TonB is an energy-transducing protein that powers nutrient uptake across the bacterial outer membrane. The target here was TonB from Allochromatium, possibly a single domain of it, and the binder was an antibody Fv with a heavy chain (HC) and a light chain (LC).

Target sequence: MTALQRAIARHQHYPAGARRHGQTGVATLAFVIESDGRLSQIRLAQSSGHASLDQAALQALARLGRFDPIPKSIGRSRWSLRIPIRFDLK

Starting antibody: VH: QVQLQQSGPGLVKPSGTLSLTCAVSGASIERYYYFSWVRQSPGRGLEWIGGIFPSGRAFYSPSLKSRVTMSVDQPKNQFSLHLTSVTAADTAVYYCARQGASGDYWGQGTLVTVSS VL: DIQLTQSPSSLSVSVGDRVTITCRASQAIDNNFAWYQQKPGKAPKLLLYAVSLLDSGVPSRFSGSGSGTDFTLTISSLQPEDFATYYCQHNGKTTFFGGGTKVEIK

Backbone model:
């Protein structure tokens, strides 16, 4: 698991209603890491099948807010990413 | 629990260097955290000085960029601020912070007075 | 550079009042926007981030809204512990704070 995925997981929470109803899935988020590390253009690229899980995924990224930006040696100032956010029970 | 403890001298002579250190306890300084310095003065309110990632990558306020340096000492779990060529306008309470979207943690504040 | 203008600069209010504080940006900004509370002698405390998301442990009487250039903090029914100074912040490439709004007892 990448450092970014671990960082996102620290801010992830399972919605109580979704847990109670046994809802699971994977929400895929798209976003940009700016040259100063800010996370921008956060959007849902693929739904988990459940609106509450999709919102929880978006909030996890909003809570993280920043991540160490890509090295200048890669020749890009910005990095577009897609990250799966998994919601499993047990 | 995460705590930030500031240290450094509270009095600096004009044209000297202001140096402050922030020690983090209750968590390691991990790669994805962003640490910043903010100052507050009665006439100017809150002012962001800069921020730094544990990798050493730093970003500074444009108005202070020529005089400011930040660093991280990962083995000591500390990060530091240096501001050169100080004047009376740099008199303020200085805060360190771990900045992210959640779990925002601040140091206790250090009054630094620039006076001869 | 982005300037954040808070209004009002101070309020005299009573416990139970609805309080509205505004923050206007000099140009349109994204939702990387926060509100802080500060009491005398203390560091600022995060209340809201991403415009409208409450920080852990912040009471639901606090709410935030806005987009573009206009942002609002609302306290639905002021409590005694809410007398403080409030600051808006945008975390752009450079971080900017508003000038503050002092909420004090009438």

The site took in helical surfaces around TonB R10 and R63, a strand bearing R38, and loops containing D36 and R66 to I70. Residues are numbered sequentially along each chain, without an antibody numbering scheme, and those not marked HC or LC belong to TonB. All structures and changes in binding were computed, and none was measured. Each design was compared with the parent sequence, meaning the best obtained up to that point.

For LC N32→R, in CDR-L1, the prediction was a loss of binding. The asparagine had only grazed R38 and L39, and the variant could not be placed reliably on TonB. A long, positive side chain beside R38 may have been repelled or crowded.

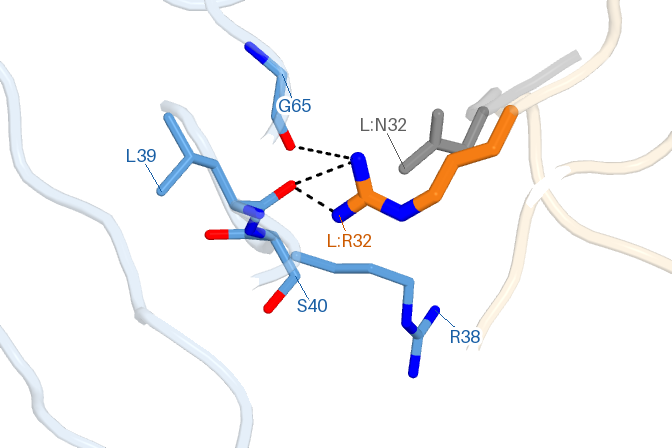
LC N32→R near TonB R38 and L39, with the old side chain in gray, the new one in orange and target residues in blue. Only one of the repeated predictions is pictured each time, with dashes for its possible hydrogen bonds; the discussion ignores those that don't recur across predictions.

The next design combined HC E30→Y, HC F53→D and HC S55→K, and its modelled binding was weaker than that of the parent sequence. The mutations removed, respectively, a salt bridge partner for R10, a ring lying against R66 to P69, and a hydrogen bond partner for D68. No dependable pose emerged, and the loss could not be assigned to any one of them.

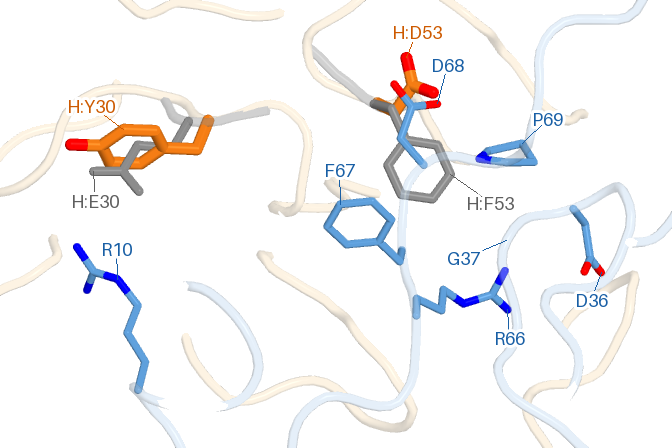
HC F53→D and HC E30→Y, laid onto the earlier pose, with TonB R10, D36 and R66 to P69.

Introduced alone, HC F53→W left the predicted affinity about the same. The indole kept the contacts of this CDR-H2 position with R66 to P69 and added a hydrogen bond to the D36 backbone. There was evidently room for a larger ring, but the parent sequence was retained.

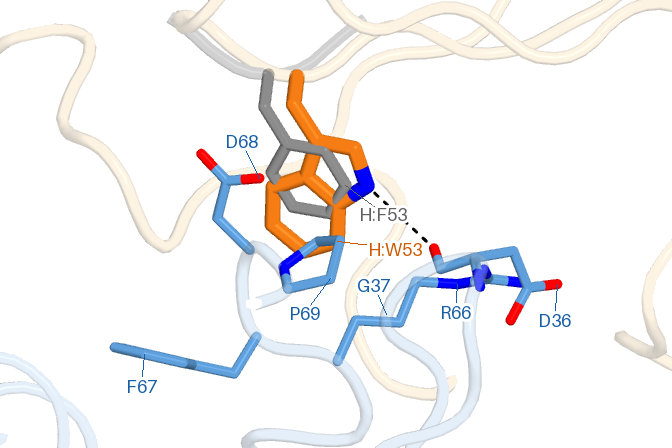
HC F53→W among TonB D36, G37 and R66 to P69.

The HC F53→Y variant was predicted to be a stronger binder than the parent sequence. Tyrosine rested against D36 and D68 and hydrogen bonded to R66 and the D36 backbone, while HC Y32 lost its packing against R10. Tryptophan had also reached D36 without benefit, so the advantage may have come from a hydroxyl placed to engage R66 as well. This design became the parent sequence.

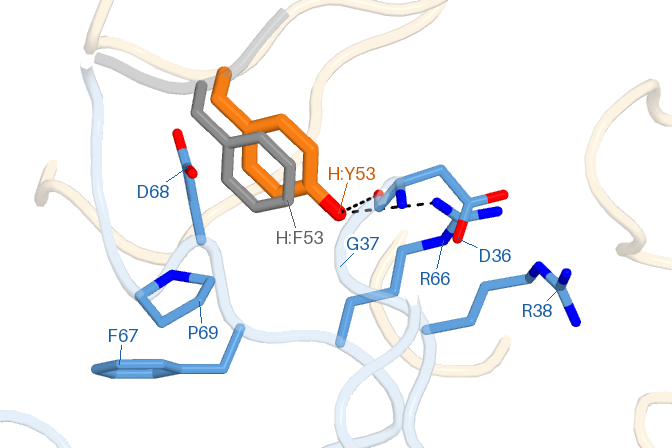
HC F53→Y with TonB D36 to R38 and R66 to P69.

Together, HC Y33→I, HC Y53→T and LC K93→R sharply reduced the computed binding. HC Y33 had been only marginally in touch with R10, as had LC K93 with D36 and R38, whereas HC Y53 was closely engaged. The variant gave no trustworthy pose. Threonine was probably too short to replace the tyrosine at HC 53, although the other mutations may have contributed.

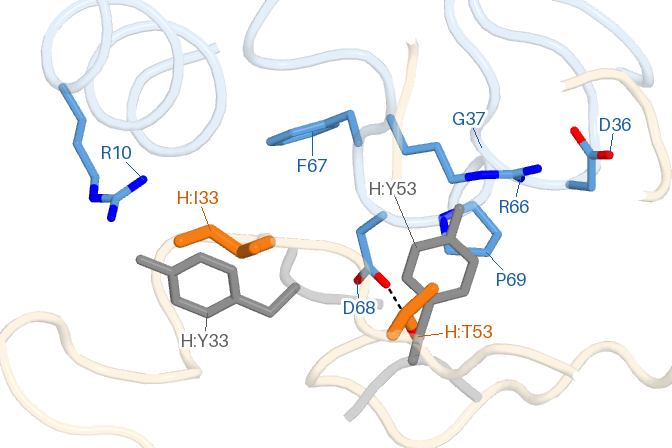
HC Y53→T and HC Y33→I with TonB R10, D36, G37 and R66 to P69.

For HC A101→G, in CDR-H3, the calculation returned a gain in binding. Alanine had made only glancing contact with A62 to G65, but glycine formed backbone-to-backbone hydrogen bonds with R63 and L64. HC S102 also packed against R63 and bonded to its backbone, and the LC K93 backbone bonded to D36. Losing the methyl group plausibly let the loop settle closer to the end of the helix. The mutation was carried forward.

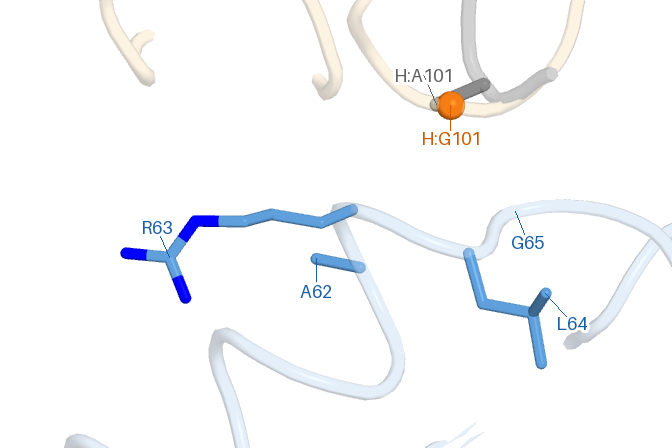
HC A101→G beside TonB A62 to G65.

With HC G101→E, modelled binding was far weaker than that of the parent sequence. The backbone hydrogen bonds to R63 and L64 disappeared, and the glutamate merely brushed H11, R63 and L64, forming no salt bridge with the arginine. A close approach of the main chain appeared to matter more here than a complementary charge.

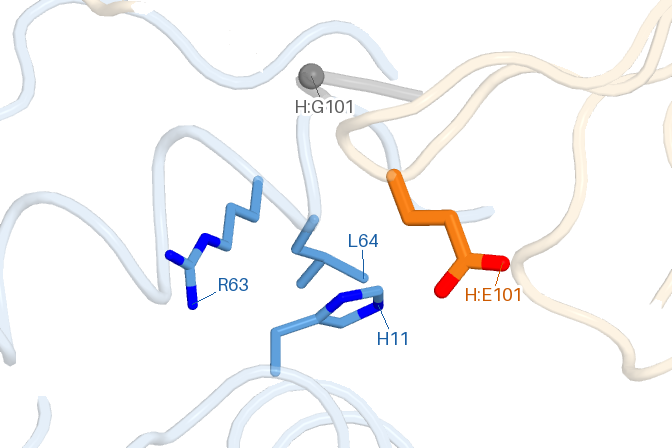
HC G101→E, with the old binder laid onto the new pose, near TonB H11, R63 and L64.

Introduced together, HC Y53→F, HC G101→A and LC D55→E compromised the predicted affinity. The glutamate gained a salt bridge to R63, where aspartate had made no lasting contact. However, phenylalanine lost the hydrogen bonds to D36 and R66, and alanine kept the backbone bond to L64 but not to R63. HC S102 also let go of R63, and HC Y32 of L64. Undoing both earlier gains probably outweighed any value in the new ion pair.

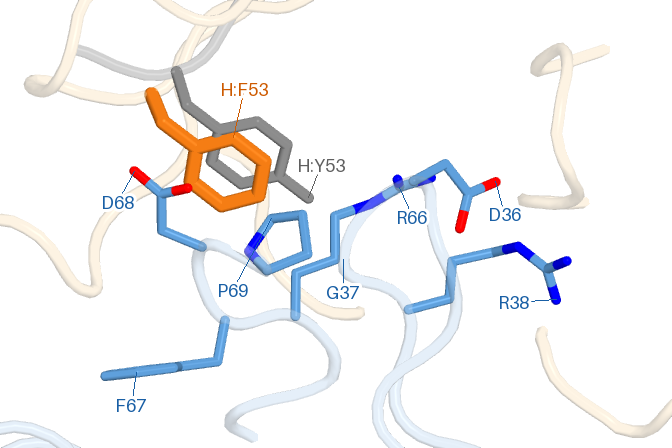
HC Y53→F with TonB D36 to R38 and R66 to P69.

The HC R31→S variant was much like the parent sequence in computed binding. This CDR-H1 arginine had formed a salt bridge with D68, which serine scarcely reached, and LC K93 lost its packing against D36. The salt bridge seemed to be worth little, as is common when the cost of shedding water offsets the attraction. The arginine was kept.

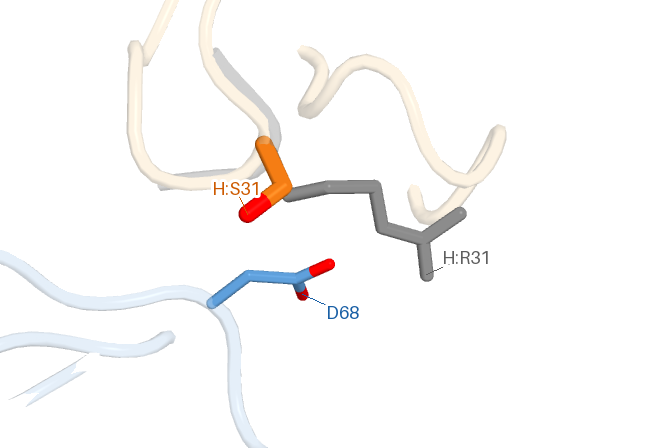
HC R31→S beside TonB D68.

HC Y34→H lowered the predicted binding. Both rings lay against R66, and new contacts even appeared, from HC R31 to F67, HC Y53 to R66 and LC Y49 to R63, although HC G101 lost its backbone bond to R63. The contacts gave no clear explanation, but the larger, more electron-rich tyrosine ring may have been the better partner for an arginine.

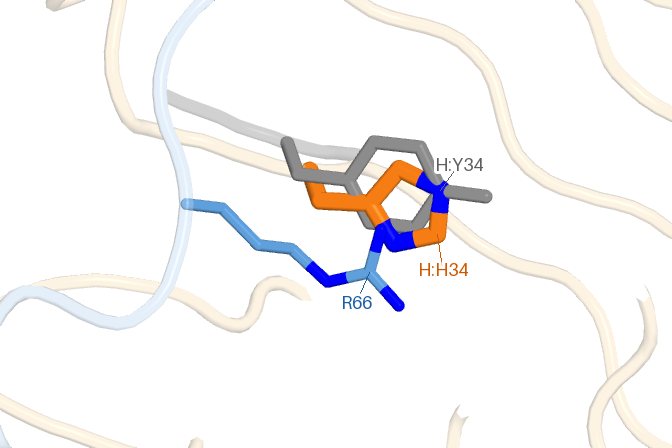
HC Y34→H against TonB R66.

For the combination of HC R57→Q, LC D30→A and LC N32→D, the prediction was a large loss. Glutamine still touched P69 but gave up the hydrogen bond to the I70 backbone and the contact with K72, a like charge that the arginine had approached closely. The salt bridge to R38 passed from LC 30 to LC 32, the pose shifted, and LC K93 lost its bond to D36. Keeping an acid beside R38 was therefore not enough, though the mutations could not be weighed separately.

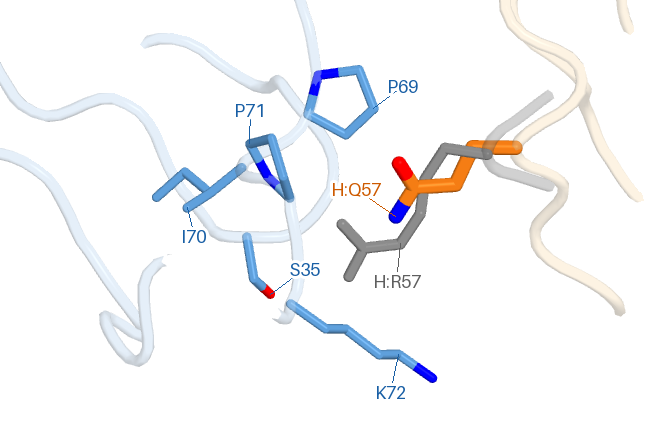
HC R57→Q with TonB S35 and P69 to K72.

Another design carried HC A58→T, LC N32→H and LC Y49→K, and its modelled binding was stronger than that of the parent sequence. The histidine packed against R38 and hydrogen bonded to the L39 backbone, both of which asparagine had hardly reached. At framework position LC 49, tyrosine had rested on A62 and R63, while lysine lay along R63 and bonded to its backbone, despite their like charges. HC 58 made no persistent contact in either form.

Elsewhere, HC G101 and HC S102 lost their backbone bonds to R63, but HC S102 gained one to H11, and HC R31 engaged F67 and the I70 backbone. The LC mutations were the likelier contributors, though neither was tested alone. All three passed into the parent sequence.

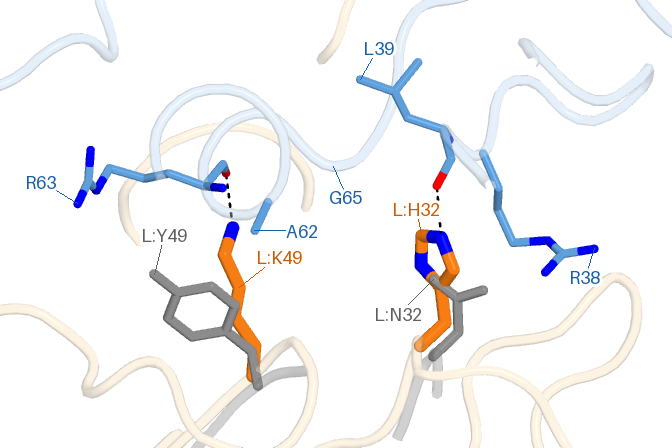
LC N32→H and LC Y49→K with TonB R38, L39, A62, R63 and G65.

Made together, HC R31→S, HC S102→G and LC H32→N gave a lower predicted affinity. Serine at HC 31 hydrogen bonded to D68 but lacked the arginine's contacts with F67 and I70. Glycine traded packing against R63 for a backbone bond to it, and asparagine again fell short of firm contact with R38 and L39. Contacts also shifted in CDR-H2, away from D68 and toward P69, I70 and K72. Since HC R31→S had been neutral in an earlier parent sequence, the other two mutations were the more probable causes.

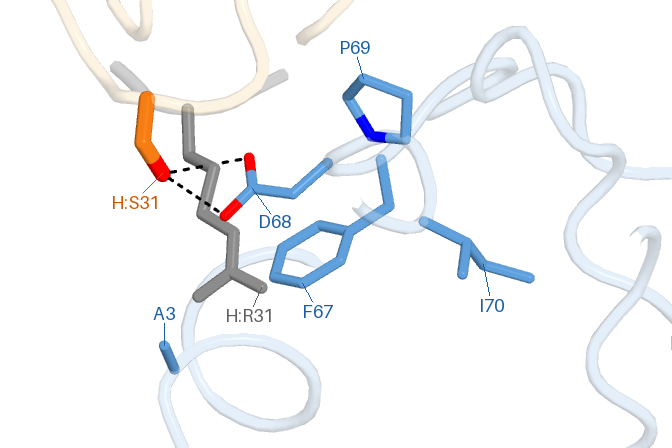
HC R31→S with TonB A3 and F67 to I70.

The variant with only HC S102→G was predicted to be a weaker binder than the parent sequence. Its backbone still bonded to H11, but the packing against R63 was gone, as was the bond from HC R31 to I70. A second consecutive glycine may have left CDR-H3 too flexible, besides removing contact surface. This mutation could thus account for at least part of the preceding loss.

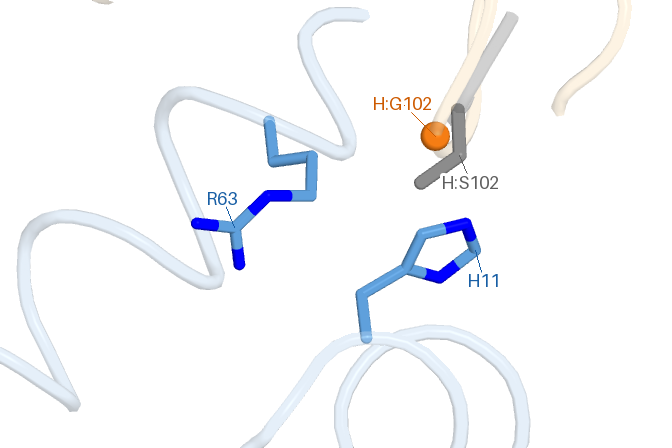
HC S102→G near TonB H11 and R63.

LC L53→G, in CDR-L2, reduced the computed binding. Leucine had packed against A62 and R63, and glycine made no sustained contact. The likely cost was the loss of nonpolar cover for this face of the helix.

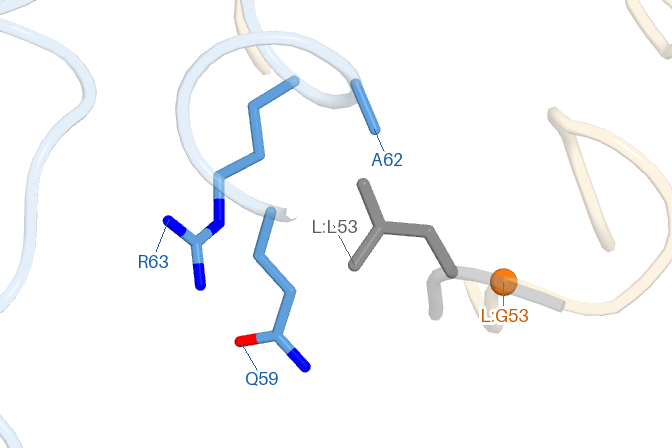
LC L53→G with TonB Q59, A62 and R63.

For HC S102→N, the prediction was little change in binding. Asparagine preserved the backbone bond to H11 and packed against that histidine instead of R63. Taken with the glycine result, this suggested that the position benefited from a side chain, which could lean on either neighbor. Serine was retained.

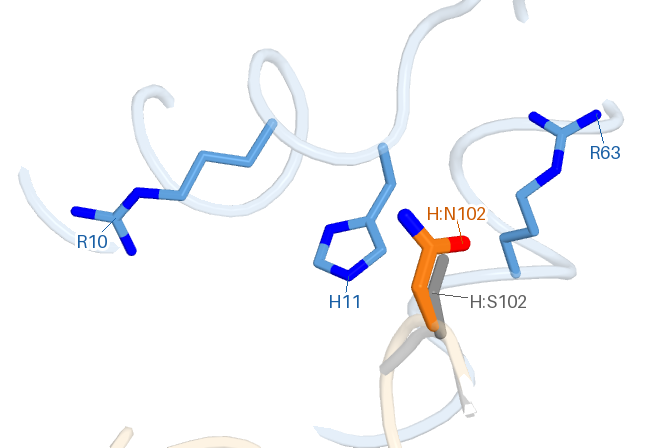
HC S102→N with TonB R10, H11 and R63.

The best design overall carried HC F53→Y, HC A58→T, HC A101→G, LC N32→H and LC Y49→K. It was predicted to bind far better than the starting antibody, and its interface was modelled with confidence.

Final antibody: VH: QVQLQQSGPGLVKPSGTLSLTCAVSGASIERYYYFSWVRQSPGRGLEWIGGIYPSGRTFYSPSLKSRVTMSVDQPKNQFSLHLTSVTAADTAVYYCARQGGSGDYWGQGTLVTVSS VL: DIQLTQSPSSLSVSVGDRVTITCRASQAIDNHFAWYQQKPGKAPKLLLKAVSLLDSGVPSRFSGSGSGTDFTLTISSLQPEDFATYYCQHNGKTTFFGGGTKVEIK

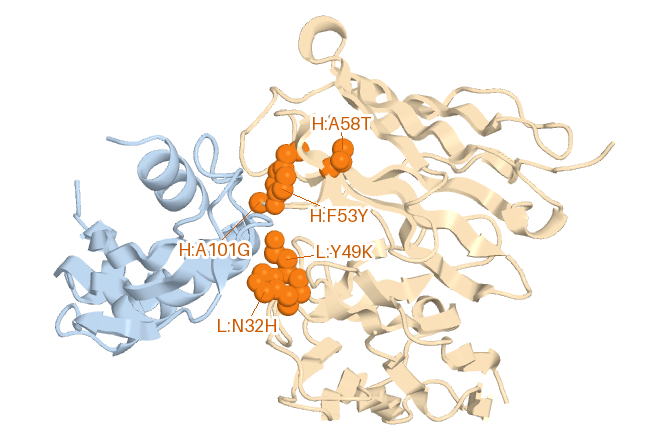
The final complex, with TonB in pale blue, the antibody in pale orange and the side chains that differ from the start as orange spheres.

On the loops of this site, the predictions favored aromatic residues that could also make polar contacts, above all tyrosine at HC 53, between D36 and R66, along with tyrosine at HC 34 against R66. At the helix ending in R63 and L64, they favored glycine at HC 101, a small polar side chain at HC 102 and leucine at LC 53. Histidine at LC 32 and lysine at LC 49, both bonding to the TonB backbone, were favored as part of a combination. The modelled interface also rested on HC Y32 against A7, H11, L64 and F67, and on salt bridges from HC E30 to R10, HC R57 to D68 and LC D30 to R38, none of which was tested in isolation.

The predictions argued against arginine at LC 32, a side chain at HC 101, and glycine at HC 102 or LC 53. Designs with a short polar residue at HC 53 also fared poorly, though always alongside other mutations. Rich as the site was in arginine, new acidic residues never accompanied a predicted gain, and the models instead favored close fit and hydrogen bonds to the TonB main chain.